# Nanobody replacements against a Streptomyces DUF6879 protein

The target is a DUF6879 family protein from an unclassified Streptomyces.

Target sequence: MAELVRSRRSSISRGVRMRRARIVSEPVSEYIKYEYDVTERHNVAAGEEVRWLPRRRAADLALPGADCWLIDQEIVIFNHIDGNGNWNPATGMEVRSDPATARMVDSAFESVGERAVPHTAYQPR

Starting nanobody, numbered sequentially rather than by an antibody scheme: QVQLQESGGGLVQAGGSLRLSCAASGRTSSLQNTGWFRQAPGKEREFVAAILLRFGLPKYVDSVKGRFTISRDNSKNTVYLEMNSLKPEDTAVYYCGAGFNLRLLRRSEDDYDYWGQGTQVTVSS

Co-folded model of the target and the binder:
């Protein structure tokens, strides 16, 4: 699963705190089925807007090379997974504040968001 | 609902140090940020420092950079403000606020949903 998370732009919407895009390979794993099953009570209940995109529908998108968060439209946090699929918080977090990286991540988020479907309309296969 | 309790205030000579704590209880799992604000008599409450709880990523007002350090211990639901090289101008009631917004660059009281009752810091010359 690839994941892009963007914090709420300025005070546009008071009910939505974060927008999360999840790019998944189908048929989905048991882990992704679990993440799907808990999304409503964990993410949506906490004010997240969650959208899903099957990876086959993202093949022509330029995506960041790592899972990332865009905060305040200026701060990018990359979460790097090691070669064994593990994340180490001491070494796996990269913080970037350069405008070019923020624009790249924001553009990728918009492109995914245009194709992705709302959580309420997504049915994992 | 979340309750916040500040502690660690007191009287200290200029050049001294204090460590403030902000302990959160209740439904803390959805909190995204904690910030410290201070209010001197006859003045408006002003931003001091904030931290994104998920990442440990800090932000400071310029007047405290290099002297104050904000940190968190998520296992104890507690945020700390280590204040070094204290000046008489740092004298104020210090309040912690916590909220659900993944925001760091915004320094507004309106970005915080819960507040503690405050702890007095007095720096004598």
């Amino acid at each position: 699963m690839a994941e892009l998370v963007r914090s709420r732009r300025s005070s546009i919407s008071r009910g939505v705190r974060m927008r999360r895009a999840r790019i998944v390979s189908e048929p989905v794993s048991e882990y992704i089925k679990y993440e799907y099953d808990v999304t409503e009570r964990h993410n949506v209940a906490a004010g997240e807007e969650v959208r899903w995109l099957p990876r086959r529908r993202a093949a022509d998108l330029a995506l960041p090379g790592a899972d990332c968060w865009l905060i305040d439209q200026e701060i990018v946090i990359f979460n790097h997974i090691d070669g064994n699929g593990n994340w180490n918080p001491a070494t796996g977090m990269e913080v970037r504040s350069d405008p070019a990286t923020a624009r790249m991540v924001d553009s990728a988020f918009e492109s995914v968001g245009e194709r992705a479907v709302p959580h309420t309309a997504y049915q994992p296969r | 609902q979340v309750q916040l309790q500040e502690s660690g205030g007191g009287l200290v000579q200029a050049g001294g140090s204090l460590r403030l704590s902000c302990a959160a209880s209740g439904r803390t799992s959805s909190l995204q940020n904690t910030g410290w604000f201070r209010q001197a008599p006859g003045k408006e409450r002003e931003f001091v420092a904030a931290i994104l709880l998920r990442f440990g990523l800090p932000k400071y007002v310029d007047s405290v950079k290099g002297r104050f350090t904000i940190s968190r211990d998520n296992s104890k639901n507690t945020v700390y403000l280590e204040m070094n090289s204290l000046k008489p101008e740092d004298t104020a009631v210090y309040y912690c606020g916590a909220g659900f917004n993944l925001r760091l660059l915004r320094r507004s009281e309106d970005d915080y949903d819960y507040w503690g009752q405050g702890t007095q810091v007095t720096v004598s010359s």

All structures and outcomes here were computed, and no affinity was measured.

## 1. L102Q

In the starting nanobody, our first reference, L102 of CDR3 lay against the target's S7, M18, W69 and I71. Glutamine was strongly disfavored by the calculation, which found no reliable placement for the mutant. A polar amide probably suited this largely hydrophobic patch poorly.

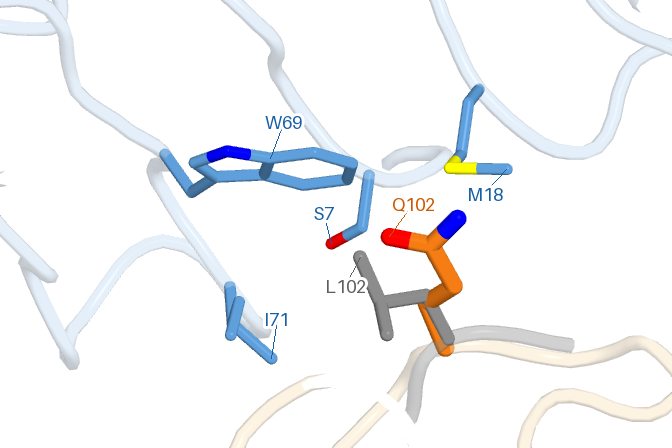
L102Q overlaid on the reference pose near S7, M18, W69 and I71, with the old side chain gray, the new one orange and target residues blue. In every panel, a dashed line is a polar contact in that particular model; the discussion ignores those that don't recur across predictions.

## 2. F55S

The CDR2 residue F55 covered W69, I71, I77 and M93 on the target's strands. The calculation heavily disfavored serine, and the binding mode became uncertain. A small hydroxyl side chain presumably could not replace the ring's broad nonpolar surface.

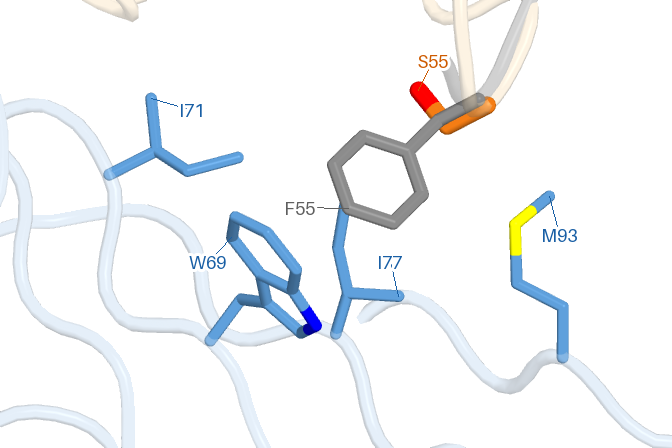
F55S overlaid on the reference pose beside target W69, I71, I77 and M93.

## 3. R103T

R103, in CDR3, only grazed the target's R8 through S11 and D72. Threonine was favored, and this mutant became the reference. T103 hydrogen-bonded to D72, although the binder's L105 let go of target E74 and I75. The gain may have come from that bond, from removing a positive charge near R8 and R9, or both.

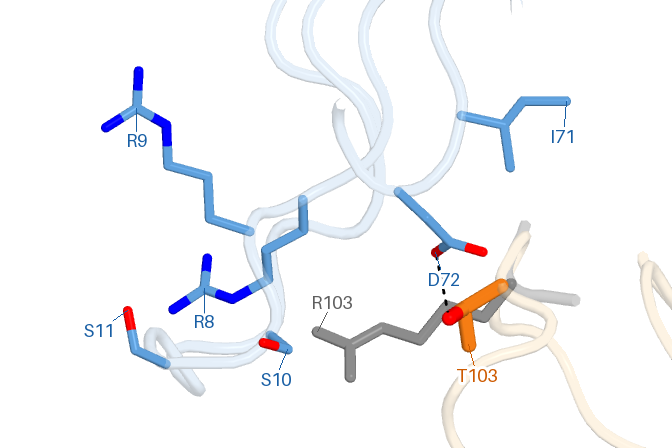
R103T with target R8, R9, S10, S11, I71 and D72.

## 4. L102V

In the new reference, L102 touched target M18, W69 and I71. The calculation was essentially indifferent to valine, so leucine stayed. V102 kept those partners and added contact with S7, including a backbone hydrogen bond, while the binder's N101 bonded to the backbone of target S10. A smaller aliphatic group evidently sufficed here.

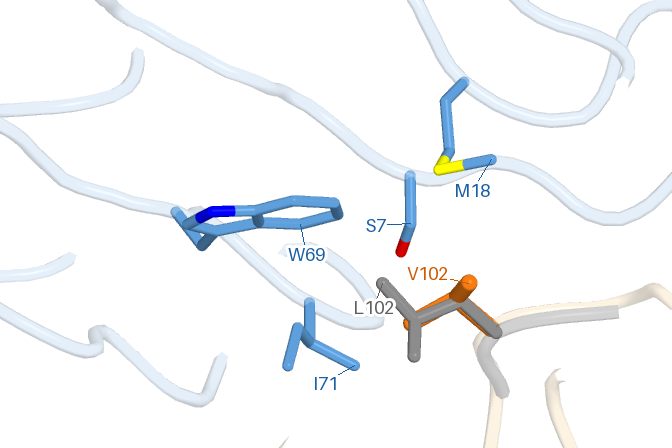
L102V among target S7, M18, W69 and I71.

## 5. F55V

F55 still rested on target W69, I71, I77 and M93. Its replacement by valine was sharply disfavored, leaving no dependable model of the complex. Hydrophobicity alone was apparently insufficient, and the patch seemed to need phenylalanine's reach or flat face.

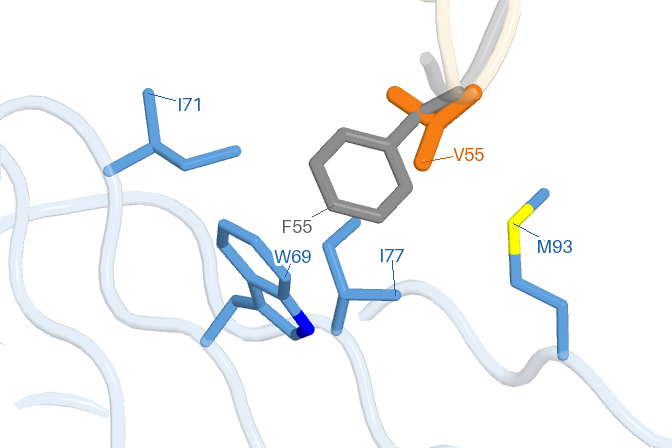
F55V superimposed on the reference pose, with target W69, I71, I77 and M93.

## 6. T103K

T103 was hydrogen-bonded to the target's loop residue D72. Lysine was strongly disfavored, and the nanobody could not be placed with confidence. Although lysine might have paired with the aspartate, it probably brought a long, positive side chain too near target R8 and R9.

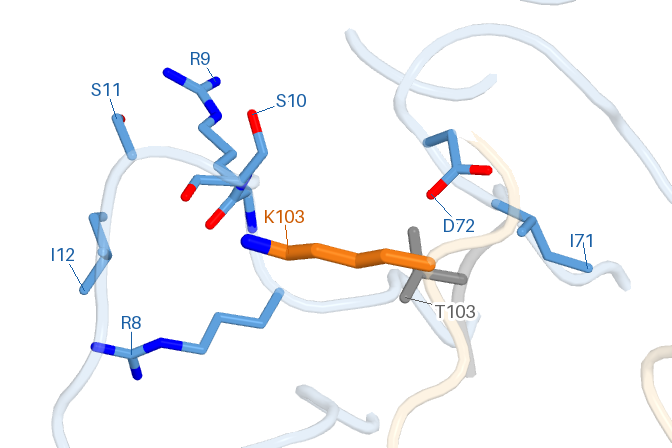
T103K overlaid on the reference pose near target R8 through I12, I71 and D72.

## 7. R54D

R54 of CDR2 leaned on target W69. The calculation disfavored aspartate. D54 found no stable partner, and the binder's L52 lost target I71. In CDR3, L105 left D72 as L104 settled against I71, D72 and E74. A short carboxylate likely could not cover the tryptophan as arginine had.

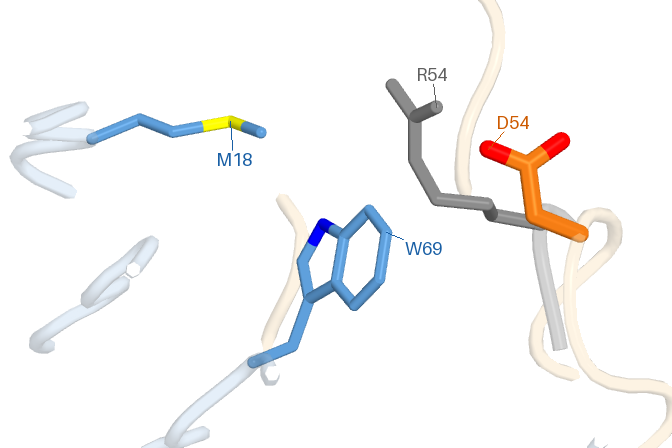
R54D beside target M18 and W69.

## 8. L105I

L105, in CDR3, touched target D72. Isoleucine was neither favored nor disfavored to any real extent, and was not carried forward. It made the same contact, suggesting that the branching of this side chain mattered little.

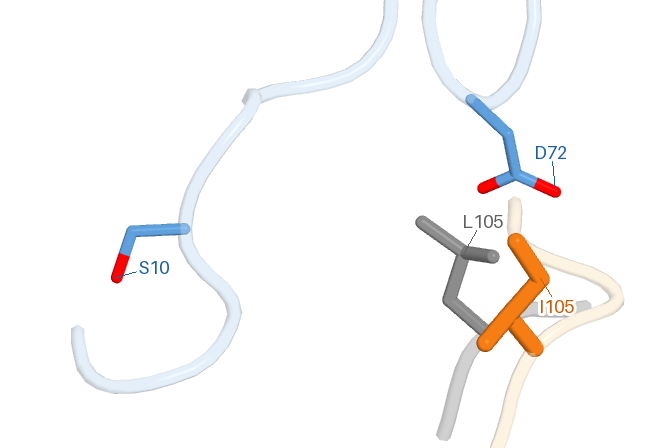
L105I with target S10 and D72.

## 9. R54L+F100Y

R54 lay on target W69, and F100 of CDR3 on target R17. Together the replacements were disfavored. L54 still reached W69, but Y100 had no persistent contact, and the binder's L52, L104 and L105 rearranged as in mutant 7. Losing the R17 contact or arginine's particular fit against the tryptophan could have been responsible, but neither replacement was tried alone.

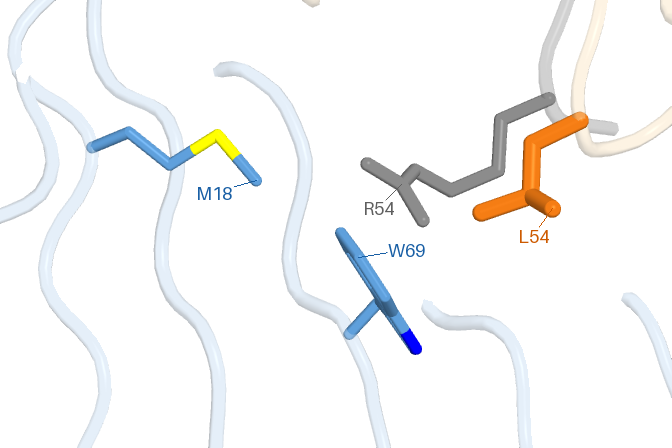
The R54L replacement near target M18 and W69.

## 10. L105M+D111F

L105 touched target D72, whereas D111, farther along CDR3, had no consistent partner. The calculation favored this pair, which joined T103 in the reference. M105 lay against target R9, and F111 against R9 and V16. The binder's L104 picked up I71, D72 and E74, while L52 lost I71. Covering valine and the aliphatic stem of arginine with nonpolar groups plausibly helped, though the credit could not be assigned to either replacement.

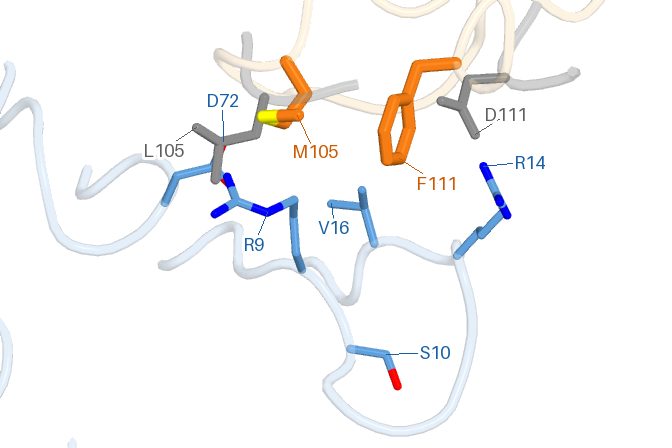
L105M+D111F with target R9, S10, R14, V16 and D72.

## 11. L104V

The CDR3 residue L104 now contacted target I71, D72, E74 and I75, with a backbone hydrogen bond to D72. Valine was disfavored by the calculation. It retained the bond and the contacts with D72 and I75, but lost I71 and E74. Shorter reach may have outweighed two gains elsewhere, the binder's L102 touching M18 and its D110 forming a backbone hydrogen bond with R14.

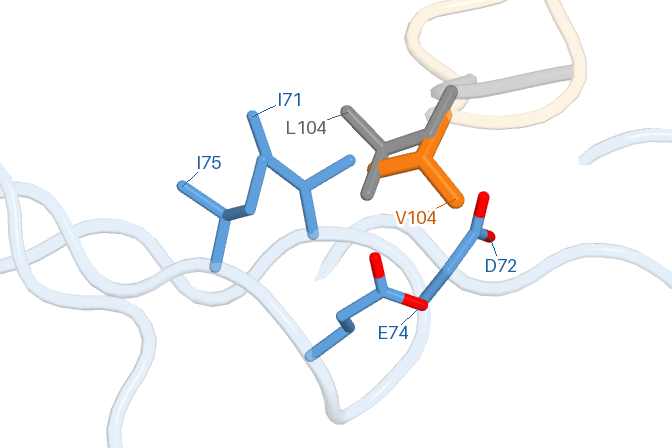
L104V alongside target I71, D72, E74 and I75.

## 12. T103R

T103 touched target V16 as well as bonding to D72. Restoring the original arginine was strongly disfavored, and no trustworthy pose emerged. As with lysine, length and positive charge near target R9 were likely liabilities. The starting design had accommodated arginine, so the addition of M105 and F111 near R9 may have left it less room.

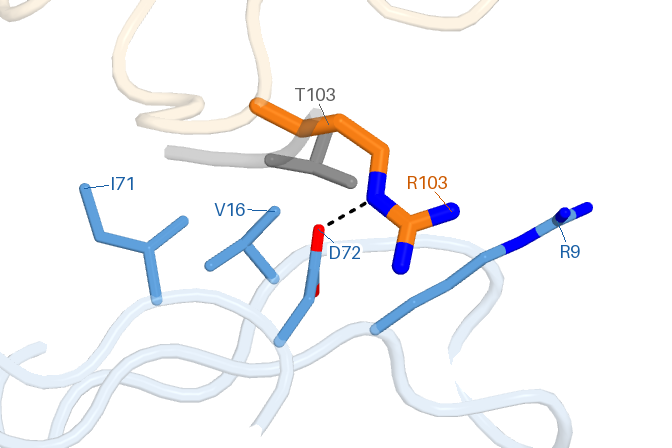
T103R superimposed on the reference pose, with target R9, V16, I71 and D72.

## 13. L57V

L57, in CDR2, sat against target V95. The calculation favored valine, making this mutant the reference. V57 kept the V95 contact, and the differences appeared elsewhere. The binder's K59 formed a salt bridge with target E74, L52 regained I71 and N101 reached G15, while L104 stopped resting on I71, D72 and E74. The smaller side chain perhaps let CDR2 seat more comfortably.

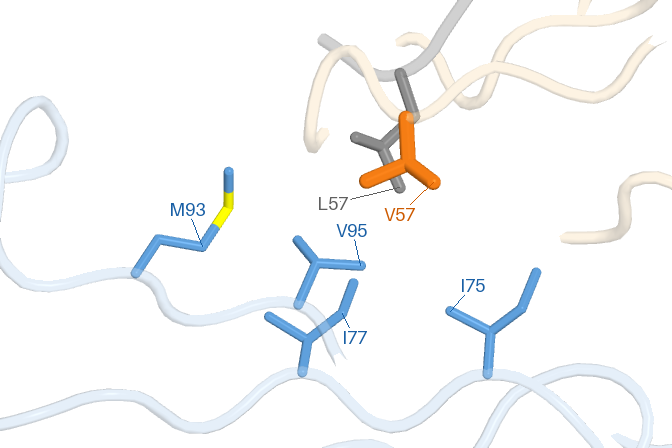
L57V near target I75, I77, M93 and V95.

## 14. L104Y

By this point L104 engaged the target through a backbone hydrogen bond to D72. Tyrosine was disfavored. The bond survived, the binder's K59 touched I75, and its R106 formed a salt bridge with E74. However, N101 lost G15 and its bond to the V16 backbone, and M105 left R9. The bulky ring may have shifted CDR3 away from those target residues.

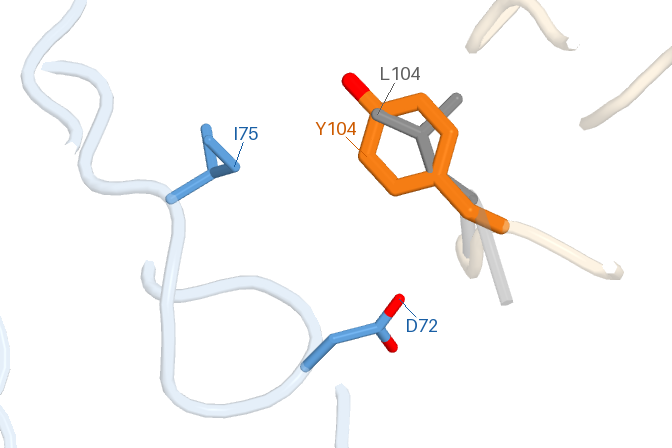
L104Y beside target D72 and I75.

## 15. F55Q

In this reference, F55 spanned target W69, I77 and M93. Glutamine was heavily disfavored by the calculation. Q55 held on to I77 alone, and the binder's L52 and R54 lost I71 and W69, respectively. Taken with serine and valine, this suggested that the large nonpolar ring anchored the surrounding part of CDR2.

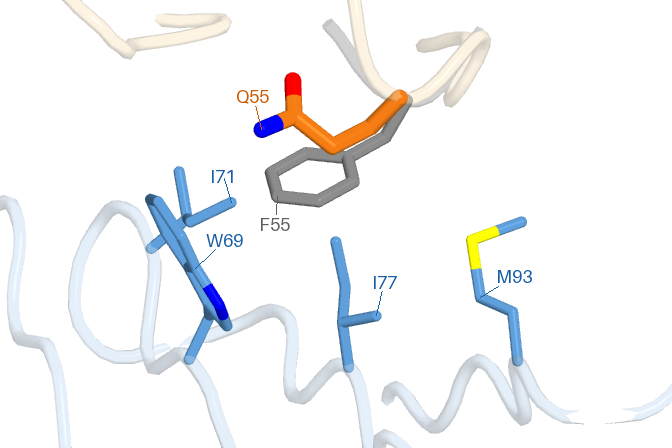
F55Q with target W69, I71, I77 and M93.

## 16. R54G

R54 continued to rest on target W69. The calculation strongly disfavored glycine, which made no lasting contact. Removing the side chain gave up the tryptophan contact and may also have loosened the loop carrying F55.

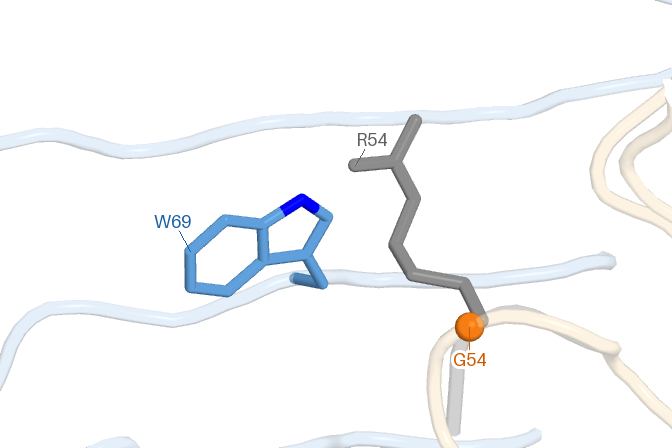
R54G next to target W69.

## 17. L102F

L102 nestled among target S7, M18, W69 and I71, with a backbone hydrogen bond to S7. Phenylalanine was disfavored by a wide margin. Yet F102 preserved all these interactions, while the binder's V57 gained I77 and its R54 approached the like-charged target R20. The contacts did not clearly explain so large a loss, although crowding by the ring and that repulsion were possible contributors.

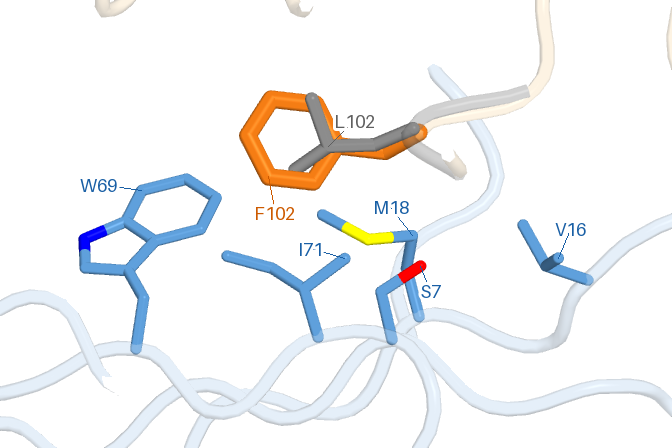
L102F among target S7, V16, M18, W69 and I71.

## What the predictions favor

The best design was mutant 13, carrying L57V+R103T+L105M+D111F. The calculation favored it far above the starting nanobody and modelled its interface with confidence.

Final sequence: QVQLQESGGGLVQAGGSLRLSCAASGRTSSLQNTGWFRQAPGKEREFVAAILLRFGVPKYVDSVKGRFTISRDNSKNTVYLEMNSLKPEDTAVYYCGAGFNLTLMRRSEDFYDYWGQGTQVTVSS

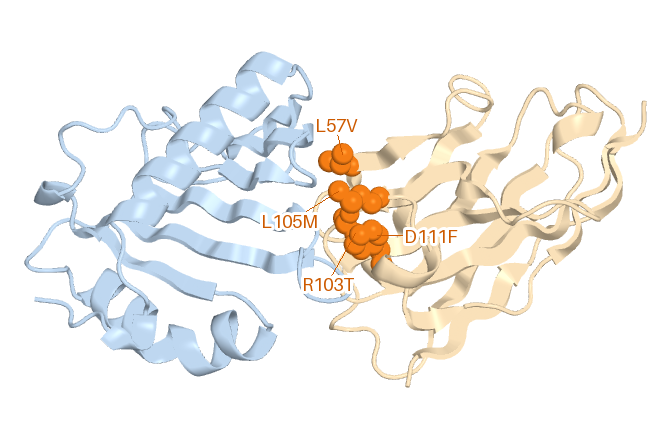
The final complex, with the target pale blue, the binder pale orange and the side chains that differ from the start as orange spheres.

The predictions favored a binder that covered the hydrophobic strand surface around target W69 with both CDR2 and CDR3. Position 55 did best with phenylalanine over W69, I77 and M93, and serine, valine and glutamine were all costly. Position 102 called for a modest aliphatic group, leucine or valine, against S7, M18, W69 and I71, with neither glutamine nor phenylalanine tolerated. Arginine at 54 was preferable to aspartate or glycine beside W69, and valine at 57 was preferable to leucine on V95, in a model where the binder's K59 paired with target E74.

Near target D72, the predictions favored threonine at 103, short and able to hydrogen-bond, and leucine at 104 over valine or tyrosine. Methionine at 105 and phenylalanine at 111, supported only as a pair, extended nonpolar coverage to target R9 and V16. The things to avoid were long, positive side chains at 103, polar groups at the hydrophobic anchors 55 and 102, and any mismatch in size at those anchors, whether too small at 55 or too bulky at 102.